Mutating a minibinder against a Haloferax ArsR family regulator

The target, an ArsR family transcriptional regulator from Haloferax: MARETLDHETTTRTSRIDDVFEALSNPYRRQLLFALEERNRTRNGSFAPFEVFTEGRDDDGDGVDSTQIELVHVHLPKLSNLGFIDWNRETNEISTGSEWNEIEPLLQLLLTHRDELPVG

The starting minibinder: MKKLLRKIAQKAIEGLLVPDNPEELKEVLKDMKKIIEEEIEKSDDEEDKEVYRELIEILEEGIDDKDMTPEELAKAILEVLMKLLEAAS

Modelled complex:
Amino acid sequence: MARETLDHETTTRTSRIDDVFEALSNPYRRQLLFALEERNRTRNGSFAPFEVFTEGRDDDGDGVDSTQIELVHVHLPKLSNLGFIDWNRETNEISTGSEWNEIEPLLQLLLTHRDELPVG
Amino acid sequence: MKKLLRKIAQKAIEGLLVPDNPEELKEVLKDMKKIIEEEIEKSDDEEDKEVYRELIEILEEGIDDKDMTPEELAKAILEVLMKLLEAAS
Repeated sequence: MARETLDHETTTRTSRIDDVFEALSNPYRRQLLFALEERNRTRNGSFAPFEVFTEGRDDDGDGVDSTQIELVHVHLPKLSNLGFIDWNRETNEISTGSEWNEIEPLLQLLLTHRDELPVG
Repeated sequence: MKKLLRKIAQKAIEGLLVPDNPEELKEVLKDMKKIIEEEIEKSDDEEDKEVYRELIEILEEGIDDKDMTPEELAKAILEVLMKLLEAAS
């Protein structure tokens, strides 16, 4: 019986904005969402989320990566529950979810200006 | 407003790309505050200035609160950016 969260348009809008902030408040989730936006612009597809966190690391048998454990148990479920990603657990790939259009403008804005930074 | 949005977005992404460090995130908030304060001084539009004052309040709370986590500071950065984006659209 989810009654009161749907009573007012303002309440619904505020909830959606809070979901965007929650999604982007964590550095692992930011890295995933930025990577998904970049790949969505250039590949039009899904990707394995571990690729974001395995670039440049030693893969010589250091055991279970605590980042990968946190990713599977915390970050991917959270982003999927918020609707920003679809997570295919059989292929271990993510793609944009049904609510992607609610977060994408902010991601595009941030990534546009990242690419324009006046770096020496 | 569009020029302000560009400056604030550049500052936001600079902060959000670094490791979550409260001191560095607070420096981003301080830089955003300075940029917005300069815009208030140039503006003749009272509706815009009211928006800018709201943004400054958000930034001051983040700067002054000793107990904010990196997640809370990141949310403040994002809130300022989103409010400015809405005002510019």

The site centred on a hydrophobic patch formed by target F21, L24, F34, L106, L109 and L110, bordered by polar residues such as E22, R30, H113 and E116. Binder helix 1 lay against the target's L109 to L117 stretch and reached R30 and F34, while helix 4 covered F21 to S25 and the leucines around L106.

All structures and binding changes here were computed by prediction, and none was measured. Each design was made from the best one so far, called the template.

Design 1. Q10->Y replaced a helix 1 glutamine that rested against target H113 and L117. Under this mutation, predicted affinity fell sharply. The binder could no longer be placed reliably, perhaps because a rigid aromatic ring fitted poorly at this partly polar edge.

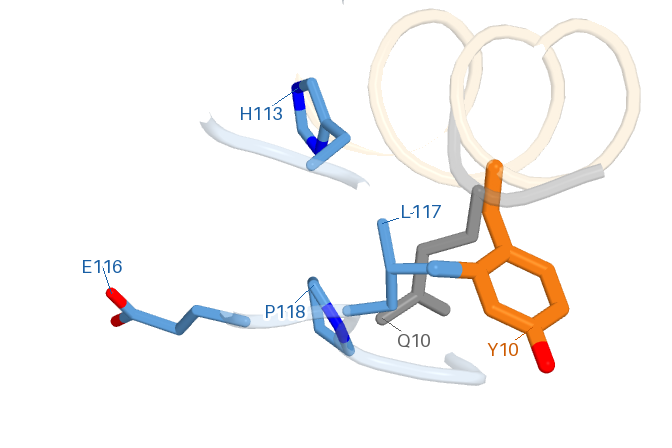
Q10->Y near target H113, E116, L117 and P118, with the old side chain gray, the new one orange and target residues blue. These views use one predicted model apiece and draw its polar contacts as dashes; the discussion ignores those that don't recur across predictions.

Design 2. I13->V shortened a helix 1 residue touching target F34, L110, H113 and R114. On helix 4, E71->A trimmed a neighbour of target S25, and L78->F enlarged the leucine against target F21 and L24. The binder was predicted to hold on far more loosely than the template. No dependable arrangement emerged; lost packing or crowding could have contributed, but the mutations could not be separated.

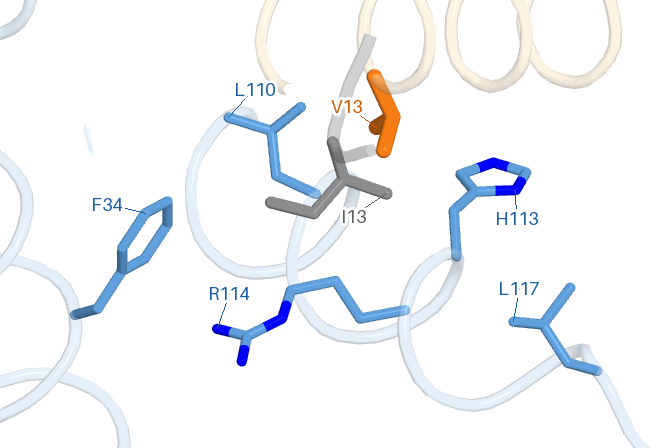
I13->V among target F34, L110, H113, R114 and L117.

Design 3. E79->R reversed the charge of a helix 4 residue lying against target F21. The variant gained predicted affinity and became the template. Arginine kept the F21 contact, so packing alone did not explain the gain. A positive charge may have better suited a target helix carrying D18 and E22.

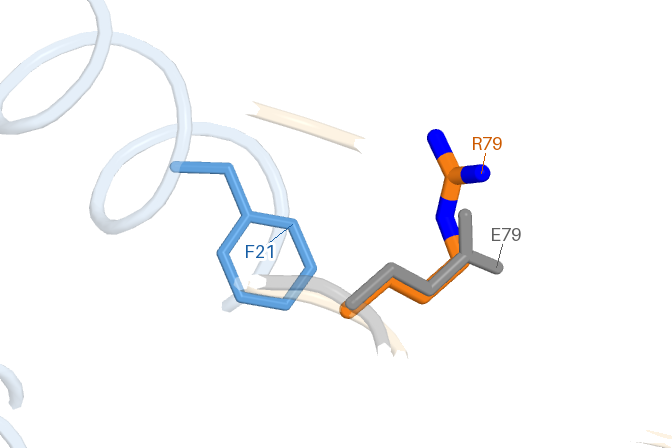
E79->R beside target F21.

Design 4. R6->K changed a helix 1 contact with target H113. In the following loop, V18->T altered a residue grazing target R30, and D20->M removed an aspartate that touched target P27 and formed a salt bridge with R30. The predicted verdict was an impaired binder. Its placement was uncertain, leaving the responsible mutation unclear.

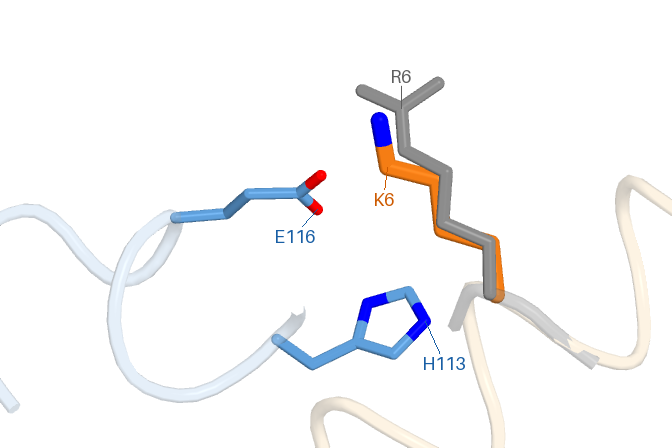
R6->K beside target H113 and E116.

Design 5. Q10->Y recurred, now alongside binder R79, in a template whose glutamine only brushed target H113, E116 and L117. Predicted affinity dropped steeply. Again there was no trustworthy binding geometry. With so little glutamine contact to lose, the tyrosine itself was the likelier problem.

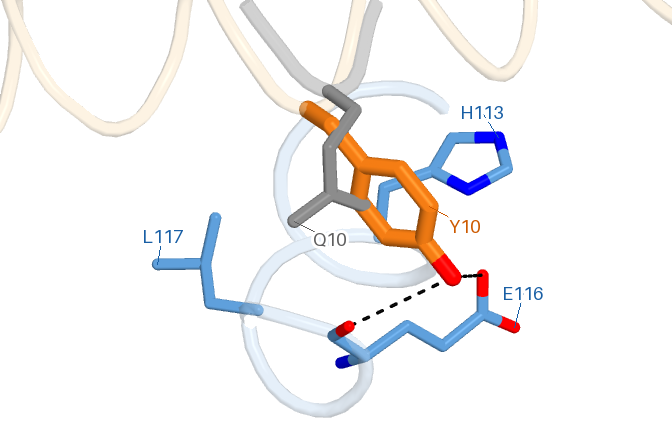
Q10->Y beside target H113, E116 and L117.

Design 6. L78->A cut back the helix 4 leucine seated against target F21 and L24. Afterwards, the modelled binder held on far more loosely than the template. It found no well-defined position, suggesting that alanine left an important hydrophobic space unfilled.

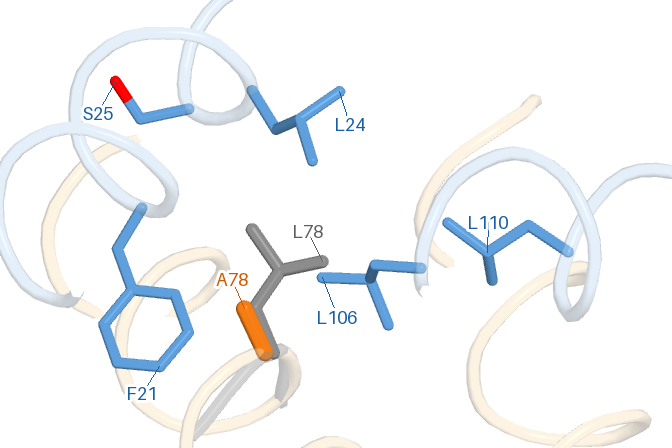
L78->A, laid onto the template's pose, with target F21, L24, S25, L106 and L110.

Design 7. E14->W enlarged a helix 1 residue touching target L117, E71->V removed an acid beside target S25 and E22, and L78->V shortened the leucine on target F21 and L24. The variant lost a great deal of predicted affinity. Its contacts could not be assigned reliably. A smaller residue at binder position 78 was a plausible cause, given design 6, though valine was not tested alone.

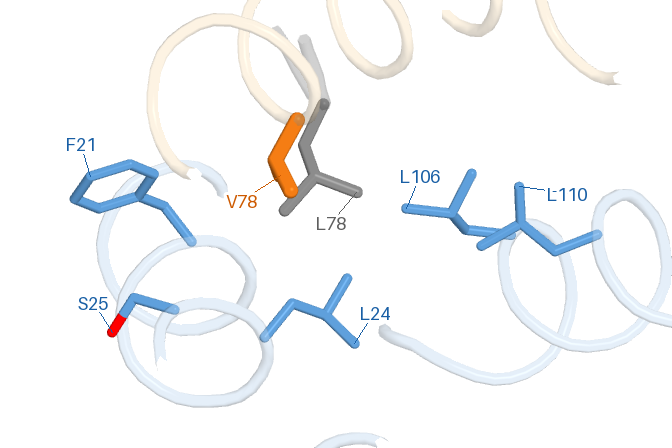
L78->V among target F21, L24, S25, L106 and L110.

Design 8. L29->M changed a helix 2 residue with no consistent target contact. The prediction was an equivalent binder, and the template stayed. Methionine also made no steady contact, as expected for a conservative swap away from the site. Binder I13 lost its contact with target H113 at no evident cost.

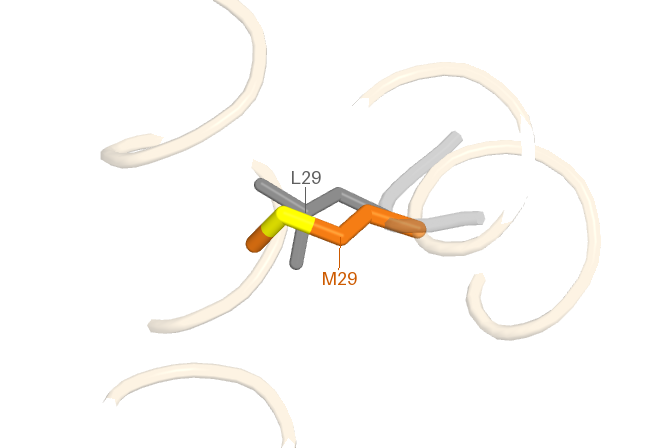
L29->M, with no target residue near enough to draw.

Design 9. I13->S put a small polar residue where isoleucine had touched target F34, L110, H113, R114 and L117. Predicted affinity held steady, and the template was kept. Serine touched H113 and hydrogen-bonded to the L110 backbone, while binder L17 gained contact with target F34 and binder E71 no longer sat close to target E22. Together these changes may have offset the lost packing.

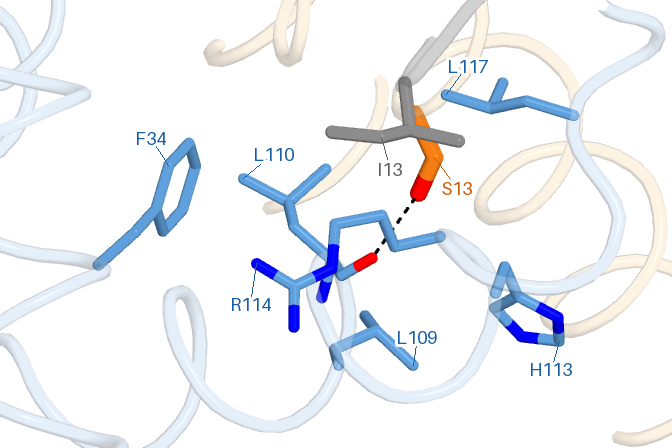
I13->S among target F34, L109, L110, H113, R114 and L117.

Design 10. L16->K replaced a helix 1 leucine that lay against target R30 and L110 and hydrogen-bonded to R30 through its backbone. The binder was predicted to grip far more weakly than the template. No convincing complex formed, plausibly because lysine brought a positive charge next to both an arginine and a hydrophobic surface.

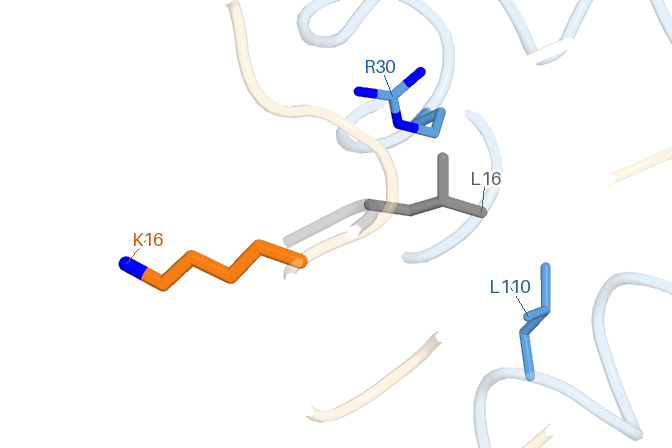
L16->K, laid onto the template's pose, with target R30 and L110.

Design 11. L81->F enlarged the helix 4 residue nestled among target L106, L109 and L110. This variant suffered a large loss of predicted affinity. Its position on the target became uncertain. Although still hydrophobic, phenylalanine was probably too bulky or too flat for that leucine cluster.

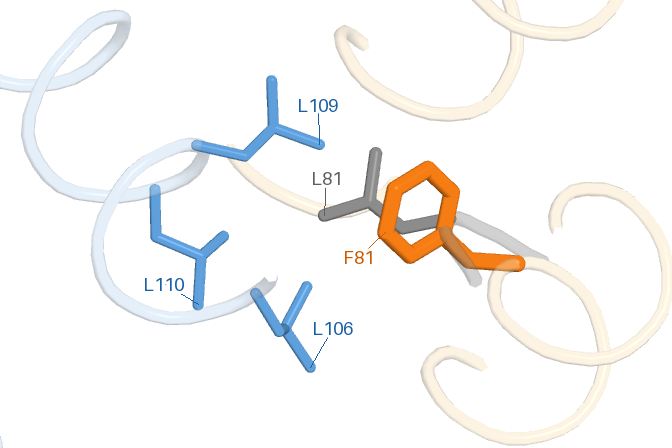
L81->F among target L106, L109 and L110.

Design 12. M82->Y replaced a helix 4 methionine touching target F21 and L106. The computed verdict was a greatly improved binder, which became the template. Tyrosine kept F21 and exchanged L106 for target I17. Its broad ring probably covered the I17 and F21 face of that helix better than a flexible methionine could.

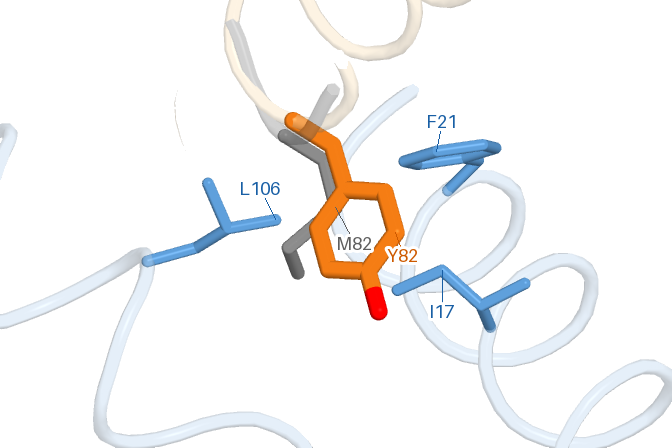
M82->Y beside target I17, F21 and L106.

Design 13. R6->N and Q10->R changed two helix 1 residues touching target H113, the glutamine also hydrogen-bonding to target E116. L85->K changed a helix 4 contact with target L109. Under these mutations predicted affinity rose, and all three entered the template. N6 kept H113, R10 formed a salt bridge with E116, and K85 lay along target P105 and L109. The new charge pair and lysine's long aliphatic stem could both have helped, but neither was isolated.

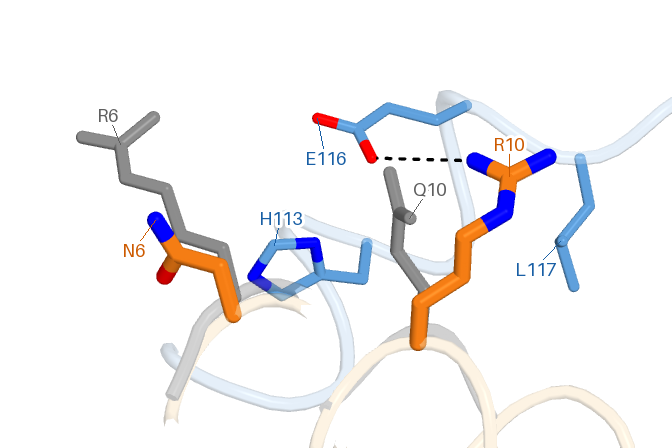
Q10->R and R6->N near target H113, E116 and L117.

Design 14. L16->I altered the leucine that touched target R30 and hydrogen-bonded to it through the backbone. The modelled binder held on more loosely than the template. Yet isoleucine kept both interactions and added target L110, and binder R79 gained a salt bridge with target D18. The contacts did not explain the loss; a beta-branched residue may have suited the helix less well.

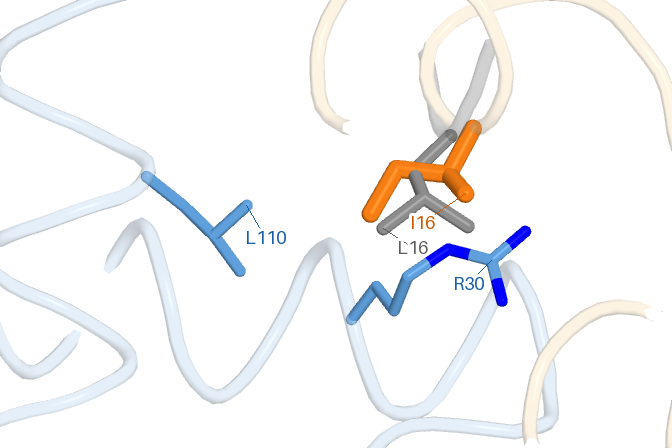
L16->I beside target R30 and L110.

Design 15. A9->R enlarged a helix 1 alanine facing target L109 and H113, and L16->F changed the leucine on target R30. E71->R reversed an acid that sat near target E22, touched S25, hydrogen-bonded to N26 and paired with R29. The variant lost much of its predicted affinity. R9 retained only L109, while F16 touched R30 and L110. R71 kept S25 and paired with E22, but gave up N26 and R29 and approached the positive target K78. Binder N6, I13 and E14 lost target H113, F34 and L117, respectively, suggesting that the combination had displaced helix 1.

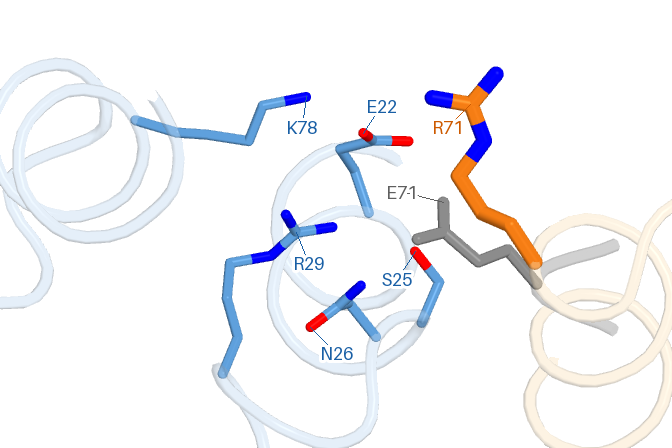
E71->R among target E22, S25, N26, R29 and K78.

Design 16. D20->M, this time alone, removed the loop aspartate that touched target P27 and paired with R30. The predicted verdict was a comparable binder, so the template stood. Methionine made no lasting contact, binder P19 took up P27, and binder K85 lost target P105. The salt bridge appeared dispensable, at least in this template.

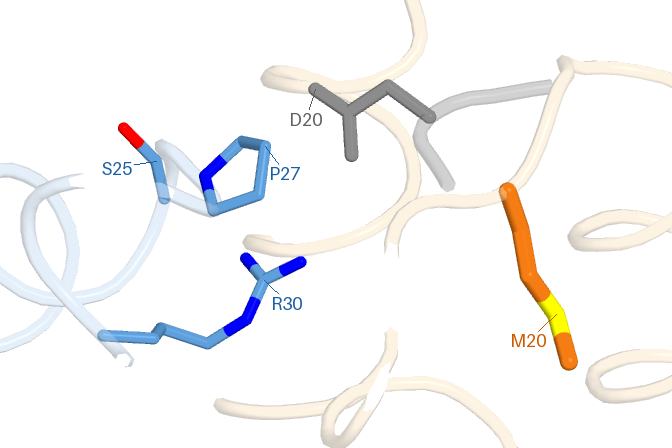
D20->M near target S25, P27 and R30.

Design 17. N6->V replaced the helix 1 asparagine resting on target H113. Predicted affinity stayed about level, and the mutation was not carried forward. Valine made the same contact, suggesting that it needed no polar group.

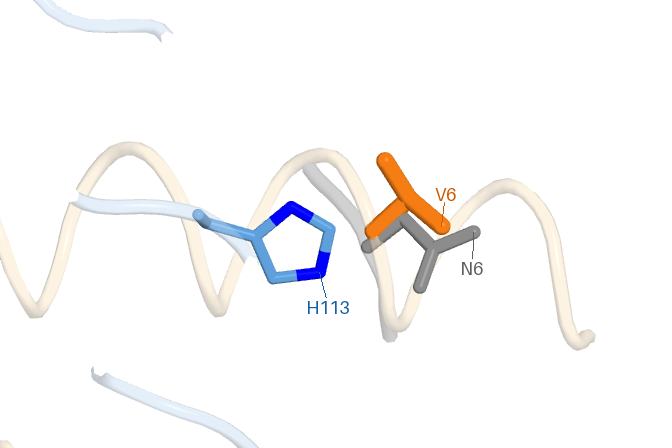
N6->V beside target H113.

The best overall was design 13, carrying R6->N, Q10->R, E79->R, M82->Y and L85->K. It had a confidently modelled interface and was predicted to bind far better than the start.

Its sequence: MKKLLNKIARKAIEGLLVPDNPEELKEVLKDMKKIIEEEIEKSDDEEDKEVYRELIEILEEGIDDKDMTPEELAKAILRVLYKLKEAAS

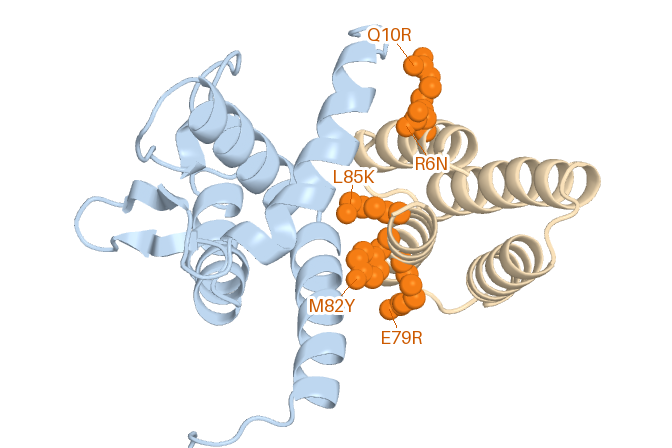
The final complex, with the target pale blue, the binder pale orange and side chains that differ from the start as orange spheres.

Against this target, the predictions favored a closely fitted hydrophobic face on binder helix 4: leucine at 78 against target F21 and L24, leucine at 81 among target L106, L109 and L110, and tyrosine at 82 over target I17 and F21. Beside that face, they preferred arginine to glutamate at 79. On helix 1 they favored leucine at 16, against target R30. Arginine at 10, paired with target E116, was favored as part of a set with binder N6 and K85. Binder A9 and E71 were retained, though their replacements were only tested in combinations.

The predictions tolerated valine at binder position 6, serine at 13 and methionine at 20, so a residue's contacts alone did not show whether it was essential. They argued for avoiding tyrosine at 10, lysine or isoleucine at 16, a side chain as small as alanine at 78, and phenylalanine at 81.